Side-chain swaps in a minibinder against a COX assembly protein

The target is a mitochondrial COX assembly protein from Bryopsida.

Target sequence: MGIREDAAQSRMKKKVEEALRSKMKAQALKECDPLVAKFAECAKGRLFSVVWACRAQSKETNACLHRYTNDEAFEKYKKQYEEQALQKL

Starting binder: MSKKRRRRIELEIIITTGLAQVVLAKRRGDREGAERAIEALENAADEYPDEDDFEIEVAIKAAKHILKSP

All structures here are computed, and every effect on binding is an estimate that has not been checked by experiment.

The first design swaps K to Q at position 61 and A to L at position 62, both in the binder's third helix. Predicted affinity decreases sharply. In the starting binder, K61 lies against target L29 and V36 and forms a salt bridge with target D33, while A62 sits against target F39 and A40. The variant cannot be placed reliably, so its contacts are unknown. Glutamine gives up the positive charge and leucine may be too big for the site, so either swap could be responsible.

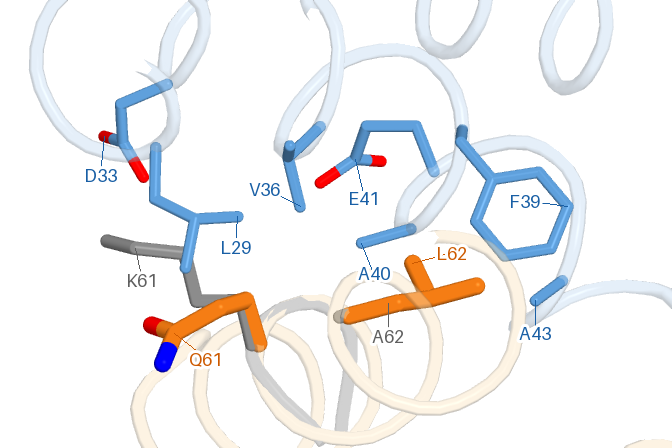
K to Q at 61 and A to L at 62, overlaid on the starting pose near target L29, D33, V36, F39 and A40, with old side chains gray, new ones orange and target residues blue. Throughout, dashed lines are the polar contacts of just the one model drawn; the text counts only contacts that most of the models share.

Going back to the starting binder, the next design swaps E to L at both positions 12 and 57. Predicted affinity is about the same. In the first helix, L12 touches target V51 as the glutamate did. In the third, L57 rests on target L29, which E57 only grazed, but binder F54 loses that same leucine. Binder D50 also gains a backbone hydrogen bond to target K25. The gains and the loss may simply cancel, and neither swap is kept.

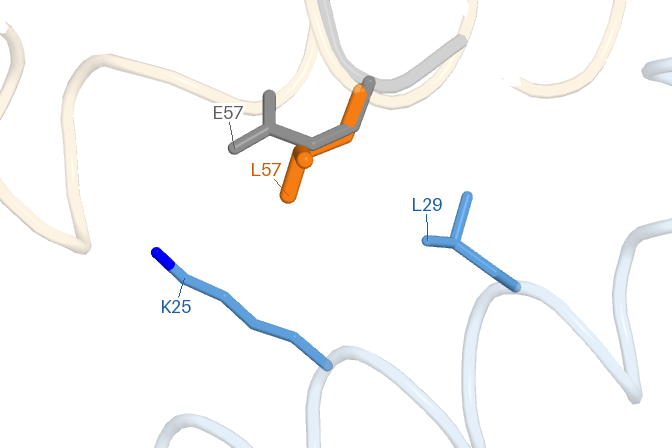
E to L at position 57, beside target K25 and L29.

E to L at position 12 now comes with A to L at position 20. This design is predicted to bind far worse. Binder A20, in the first helix, fits against target L47 and F48, whereas leucine reaches only L47. Binder T16 loses target F48 and V50, binder L19 loses V50, and position 12 has no lasting contact, although binder E57 gains target L29. Since L12 was tolerated in the previous pairing, the likelier cause is bulk at 20 pushing the helix away.

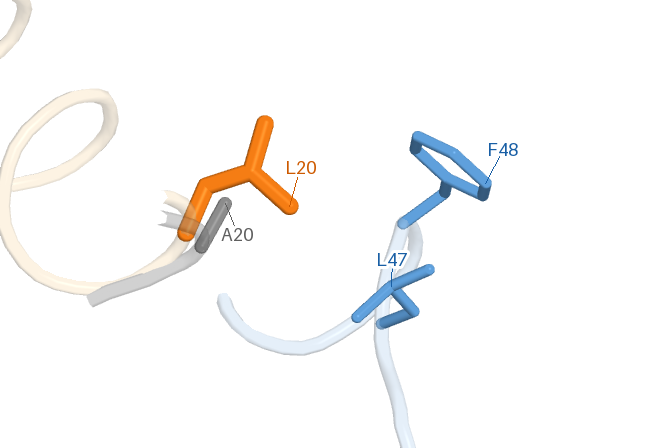
A to L at position 20, with target L47 and F48.

With E to F at position 12 and D to T at position 53, the modelled interface deteriorates. F12 still touches target V51. In the third helix, T53 makes a hydrogen bond to target K25 that aspartate did not, and the backbone of binder D50 bonds to K25 too. However, binder T16 and L19 both lose target V50, which may cost more than the new polar contacts return.

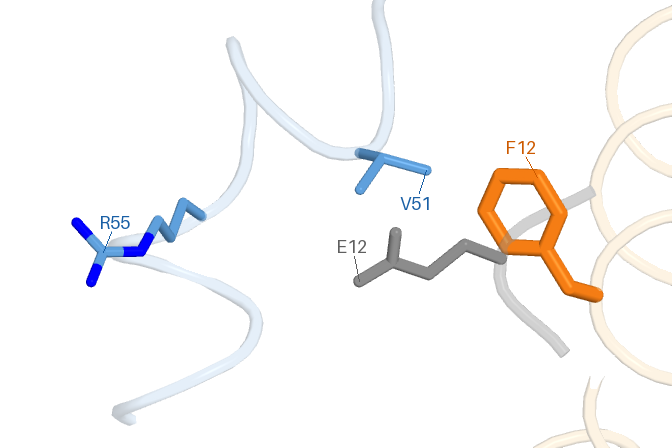
E to F at position 12, near target V51 and R55.

Another design combines E to Y at position 12 with S to E at position 69. The predicted effect is negative. Tyrosine keeps the contact with target V51 and finds no new partner. In the binder's tail, E69 replaces serine's hydrogen bond to target K44 with a salt bridge, but also sits close to target E41. Repulsion between those acids could offset the bridge, though the tyrosine may contribute as well.

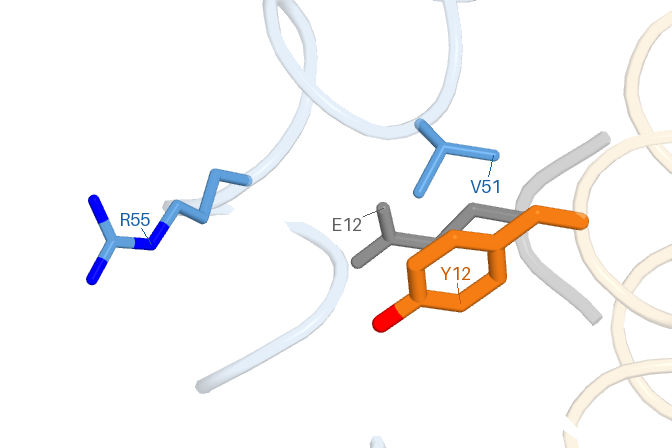
E to Y at position 12, near target V51 and R55.

Pairing A to F at position 20 with S to E at position 69 makes the binder much less likely to bind, by the model. F20 retains target L47 and F48, while E69 hardly reaches target K44. Elsewhere, binder T16, F54 and I66 lose target V50, L29 and A40, respectively. Both larger residues at 20 thus come with losses away from the swap, suggesting that alanine lets the helices settle closely, although neither was tested alone.

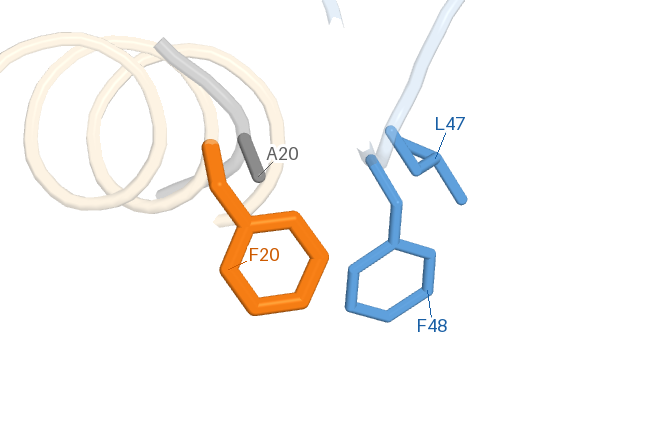
A to F at position 20, with target L47 and F48.

Next come D to E at position 53 and K to R at position 61. Predicted affinity increases, and this becomes the best design so far, with both swaps carried forward. Neither acid at 53 holds a contact. R61 keeps lysine's contacts with target L29 and V36 and its salt bridge to D33, and now also lies against that aspartate. Binder V23 and S69 gain contact with target K44, while binder F54 and V58 lose target T69 and T61, respectively. Arginine's broad charged end plausibly suits this acid flanked by hydrophobic residues, but its effect is not separated from that of E53.

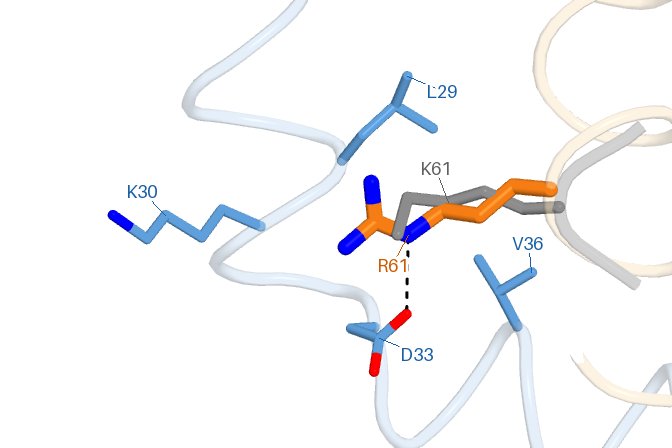
K to R at position 61, among target L29, K30, D33 and V36.

On that new background, E to A at position 12 and V to L at position 23 give a design predicted to bind worse. A12 still touches target V51, and L23, in the first helix, touches target K44 and L47 just as valine did. The only loss is the packing of binder S69 against target K44, so the contacts do little to explain the decline.

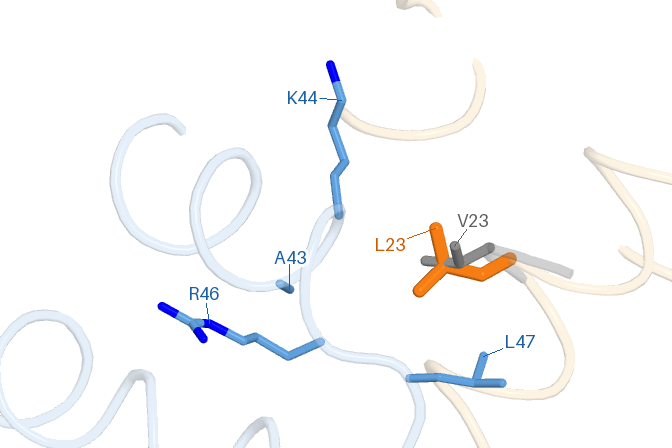
V to L at position 23, near target A43, K44, R46 and L47.

Swapping E to D at position 12 and P to M at position 70 decreases predicted affinity. D12 stays on target V51. At the end of the binder, P70 had a backbone hydrogen bond to target K44, while methionine makes no consistent contact. Binder I66 loses target A40 and binder S69 no longer nestles against K44, though binder F54 regains target T69. A looser tail is one possible cause, and the shorter acid at 12 is another.

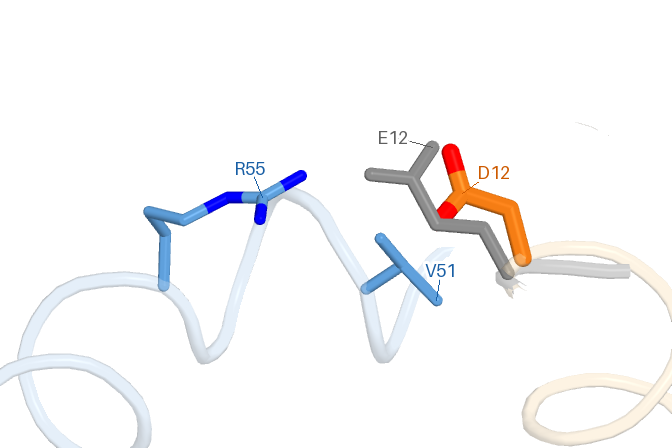
E to D at position 12, near target V51 and R55.

The following design has I to V at position 66 and P to S at position 70. The predicted effect is neutral, so the swaps are not retained. V66, late in the third helix, keeps target A40 and K44, and S70 preserves the backbone hydrogen bond to K44. Binder F54 gains target T69 as binder A62 loses target A40. Proline itself therefore seems dispensable at 70, at least in this pairing.

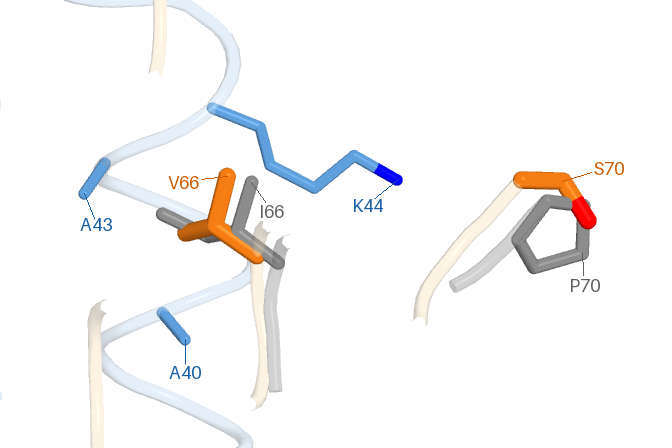
I to V at position 66 and P to S at position 70, with target A40, A43 and K44.

With E to S at position 53 and F to M at position 54, the modelled interface improves. This is now the best design so far, and both swaps join R61. Serine hydrogen bonds to target K25, where glutamate had no stable partner, and methionine keeps phenylalanine's contacts with target K25, L29 and L65. Binder D50 gains a salt bridge to K25 and binder V58 gains target V36 and T61, while binder V23 loses target K44. Flexible methionine may let the third helix seat more closely. The earlier T53 also bonded to K25 in a design that fared worse, so that bond guarantees nothing, and the credit belongs to the pair.

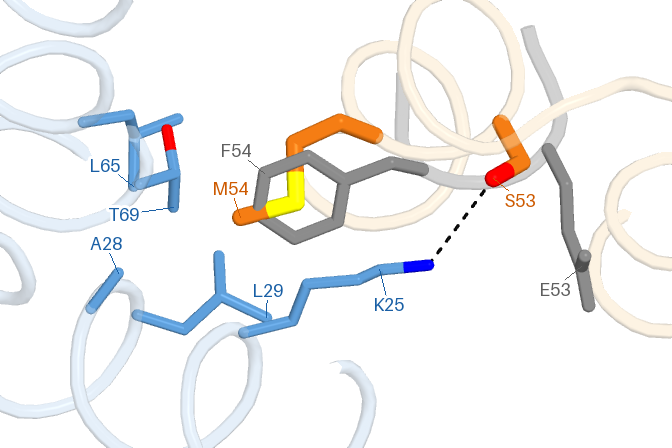
E to S at position 53 and F to M at position 54, with target K25, A28, L29, L65 and T69.

In the first helix, L to F at position 19 is combined with A to R at position 20. The predicted effect is strongly negative. F19 extends from target F39 to A43 and V50, but R20 only brushes target L47 and gives up F48, and binder T16 loses target V50. A long, charged residue seems poorly suited to this hydrophobic patch, consistent with the other enlargements at 20, though F19 could add crowding.

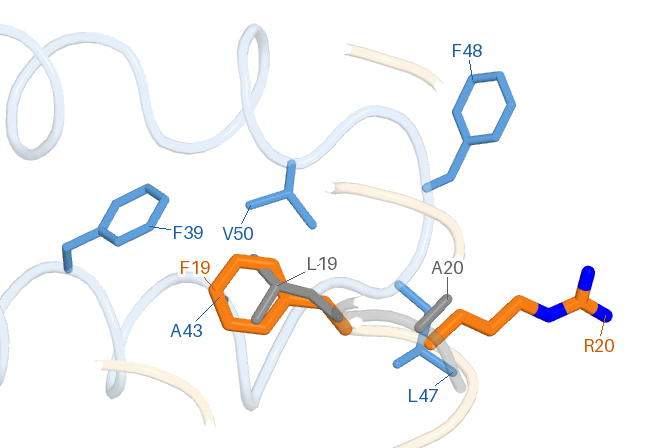
L to F at position 19 and A to R at position 20, with target F39, A43, L47, F48 and V50.

A design with V to A at position 23 and A to P at position 62 is predicted to bind far worse. Before the swaps, V23 touches target L47 and A62 touches target F39 and A40. Afterwards, there is no trustworthy placement to inspect. Proline lacks the backbone NH needed for helical hydrogen bonding and may distort the third helix, while alanine offers L47 less surface.

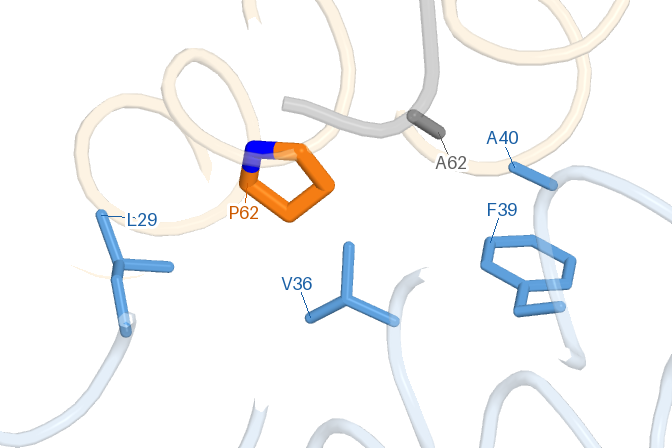
A to P at position 62, near target L29, V36, F39 and A40.

G to A at position 33 and D to E at position 52 leave predicted affinity essentially unchanged. These binder positions, in the second and third helices, have no persistent contact with the target before or after, which probably explains the tolerance. The best design so far stays as it is.

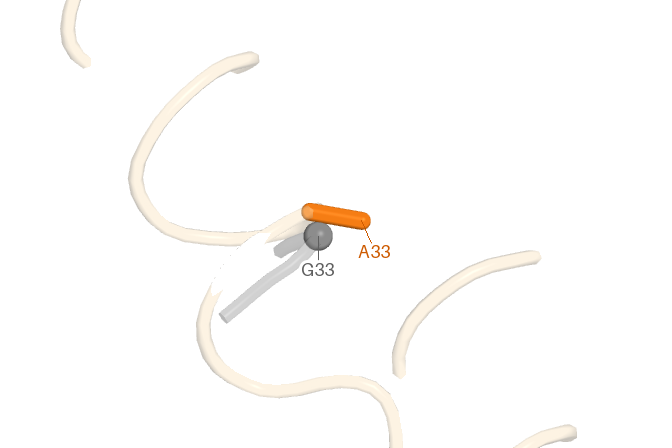
G to A at position 33, with no target residue near enough to show.

For K to R at position 4 and L to M at position 41, the predicted effect is also neutral. Both are conservative swaps, in the first and second helices, and neither the old nor the new residues engage the target. They are not carried forward.

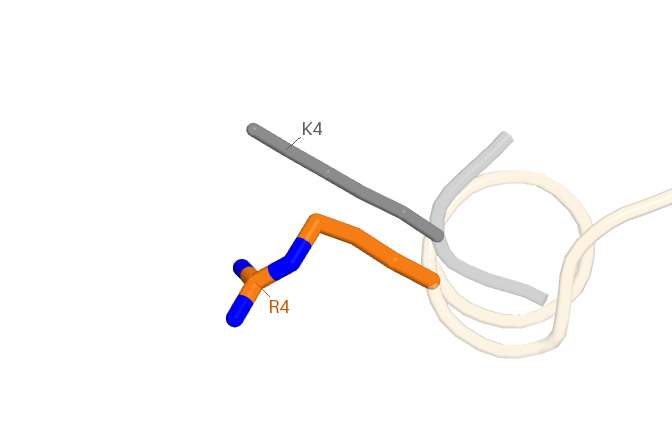
K to R at position 4, with no target residue within drawing range.

With V to T at position 23 and E to D at position 55, the design is predicted to bind about as well as the best so far, which it does not replace. Threonine has nearly valine's shape and keeps target L47. Either acid at 55, in the third helix, only skims target N62. Binder V58 loses target V36 without an evident penalty.

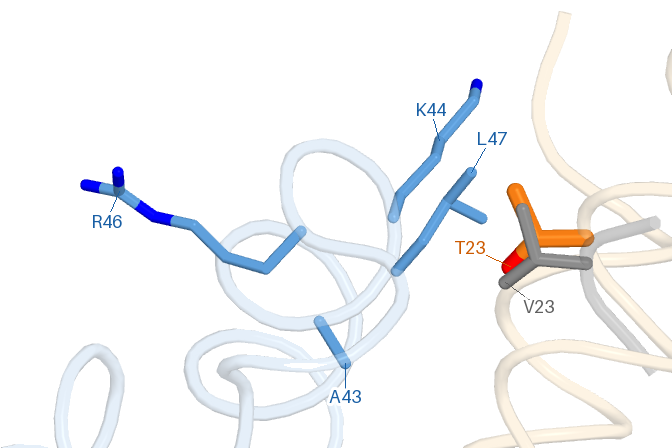
V to T at position 23, near target A43, K44, R46 and L47.

Swapping L to D at position 19 and I to P at position 66 makes the modelled interface deteriorate severely. L19 had rested on target F39, and I66 on target A40 and K44, but the variant has no dependable bound arrangement. A charge against an aromatic surface and a proline within a helix are both plausible causes.

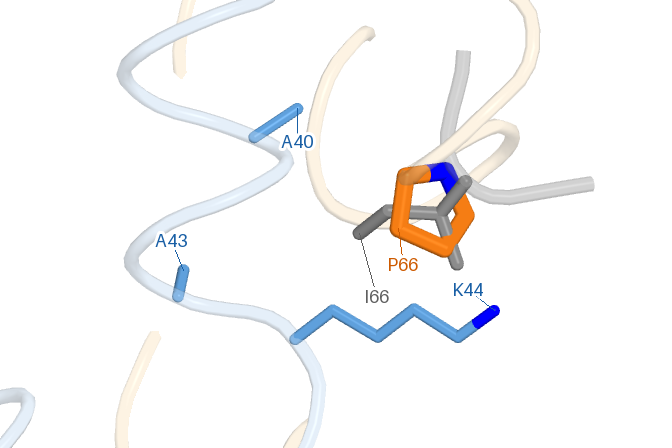
I to P at position 66, near target A40, A43 and K44.

The best design overall differs from the start by D to S at position 53, F to M at position 54 and K to R at position 61. It is predicted to bind better than the starting binder, and its interface is modelled with confidence.

Final binder: MSKKRRRRIELEIIITTGLAQVVLAKRRGDREGAERAIEALENAADEYPDEDSMEIEVAIRAAKHILKSP

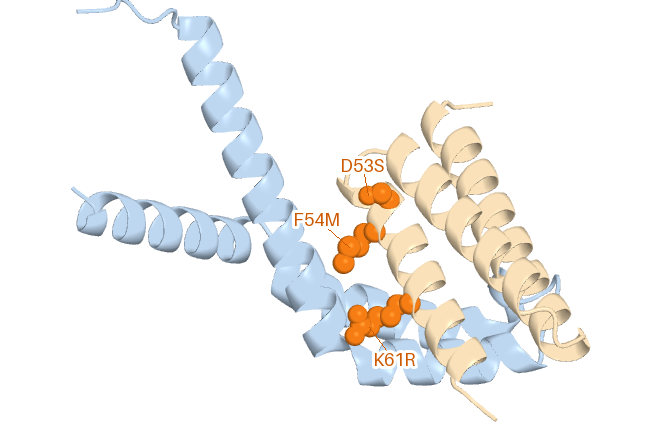
The final complex, with the target pale blue, the binder pale orange and the side chains that differ from the start as orange spheres.

Against this target, the predictions favor a third helix that combines hydrophobic contact with well-placed polar groups. Binder D50 and S53 offer an acid and a small hydroxyl to target K25. M54 supplies flexible nonpolar surface for target L29 and L65, and V58 covers target V36 and T61. R61 and H65 bond to target D33 while lying against V36. Small A62 fits against target F39 and A40, a branched aliphatic residue at 66 meets target A40 and K44, and S69 hydrogen bonds to K44.

On the first helix, they favor modest side chains: T16 against target F48 and V50, L19 against target F39, alanine at 20 against target L47 and F48, and L24 and a valine-sized residue at 23 against L47. Binder R27 bonds to the backbone of target K44, and no design replacing E12, beside target V51, comes out ahead. Since the swaps came in pairs, the warnings are inferences, but the predictions argue against bulk at 20 or 62, an acid at 19 or 69, losing the positive charge at 61, and proline within the third helix.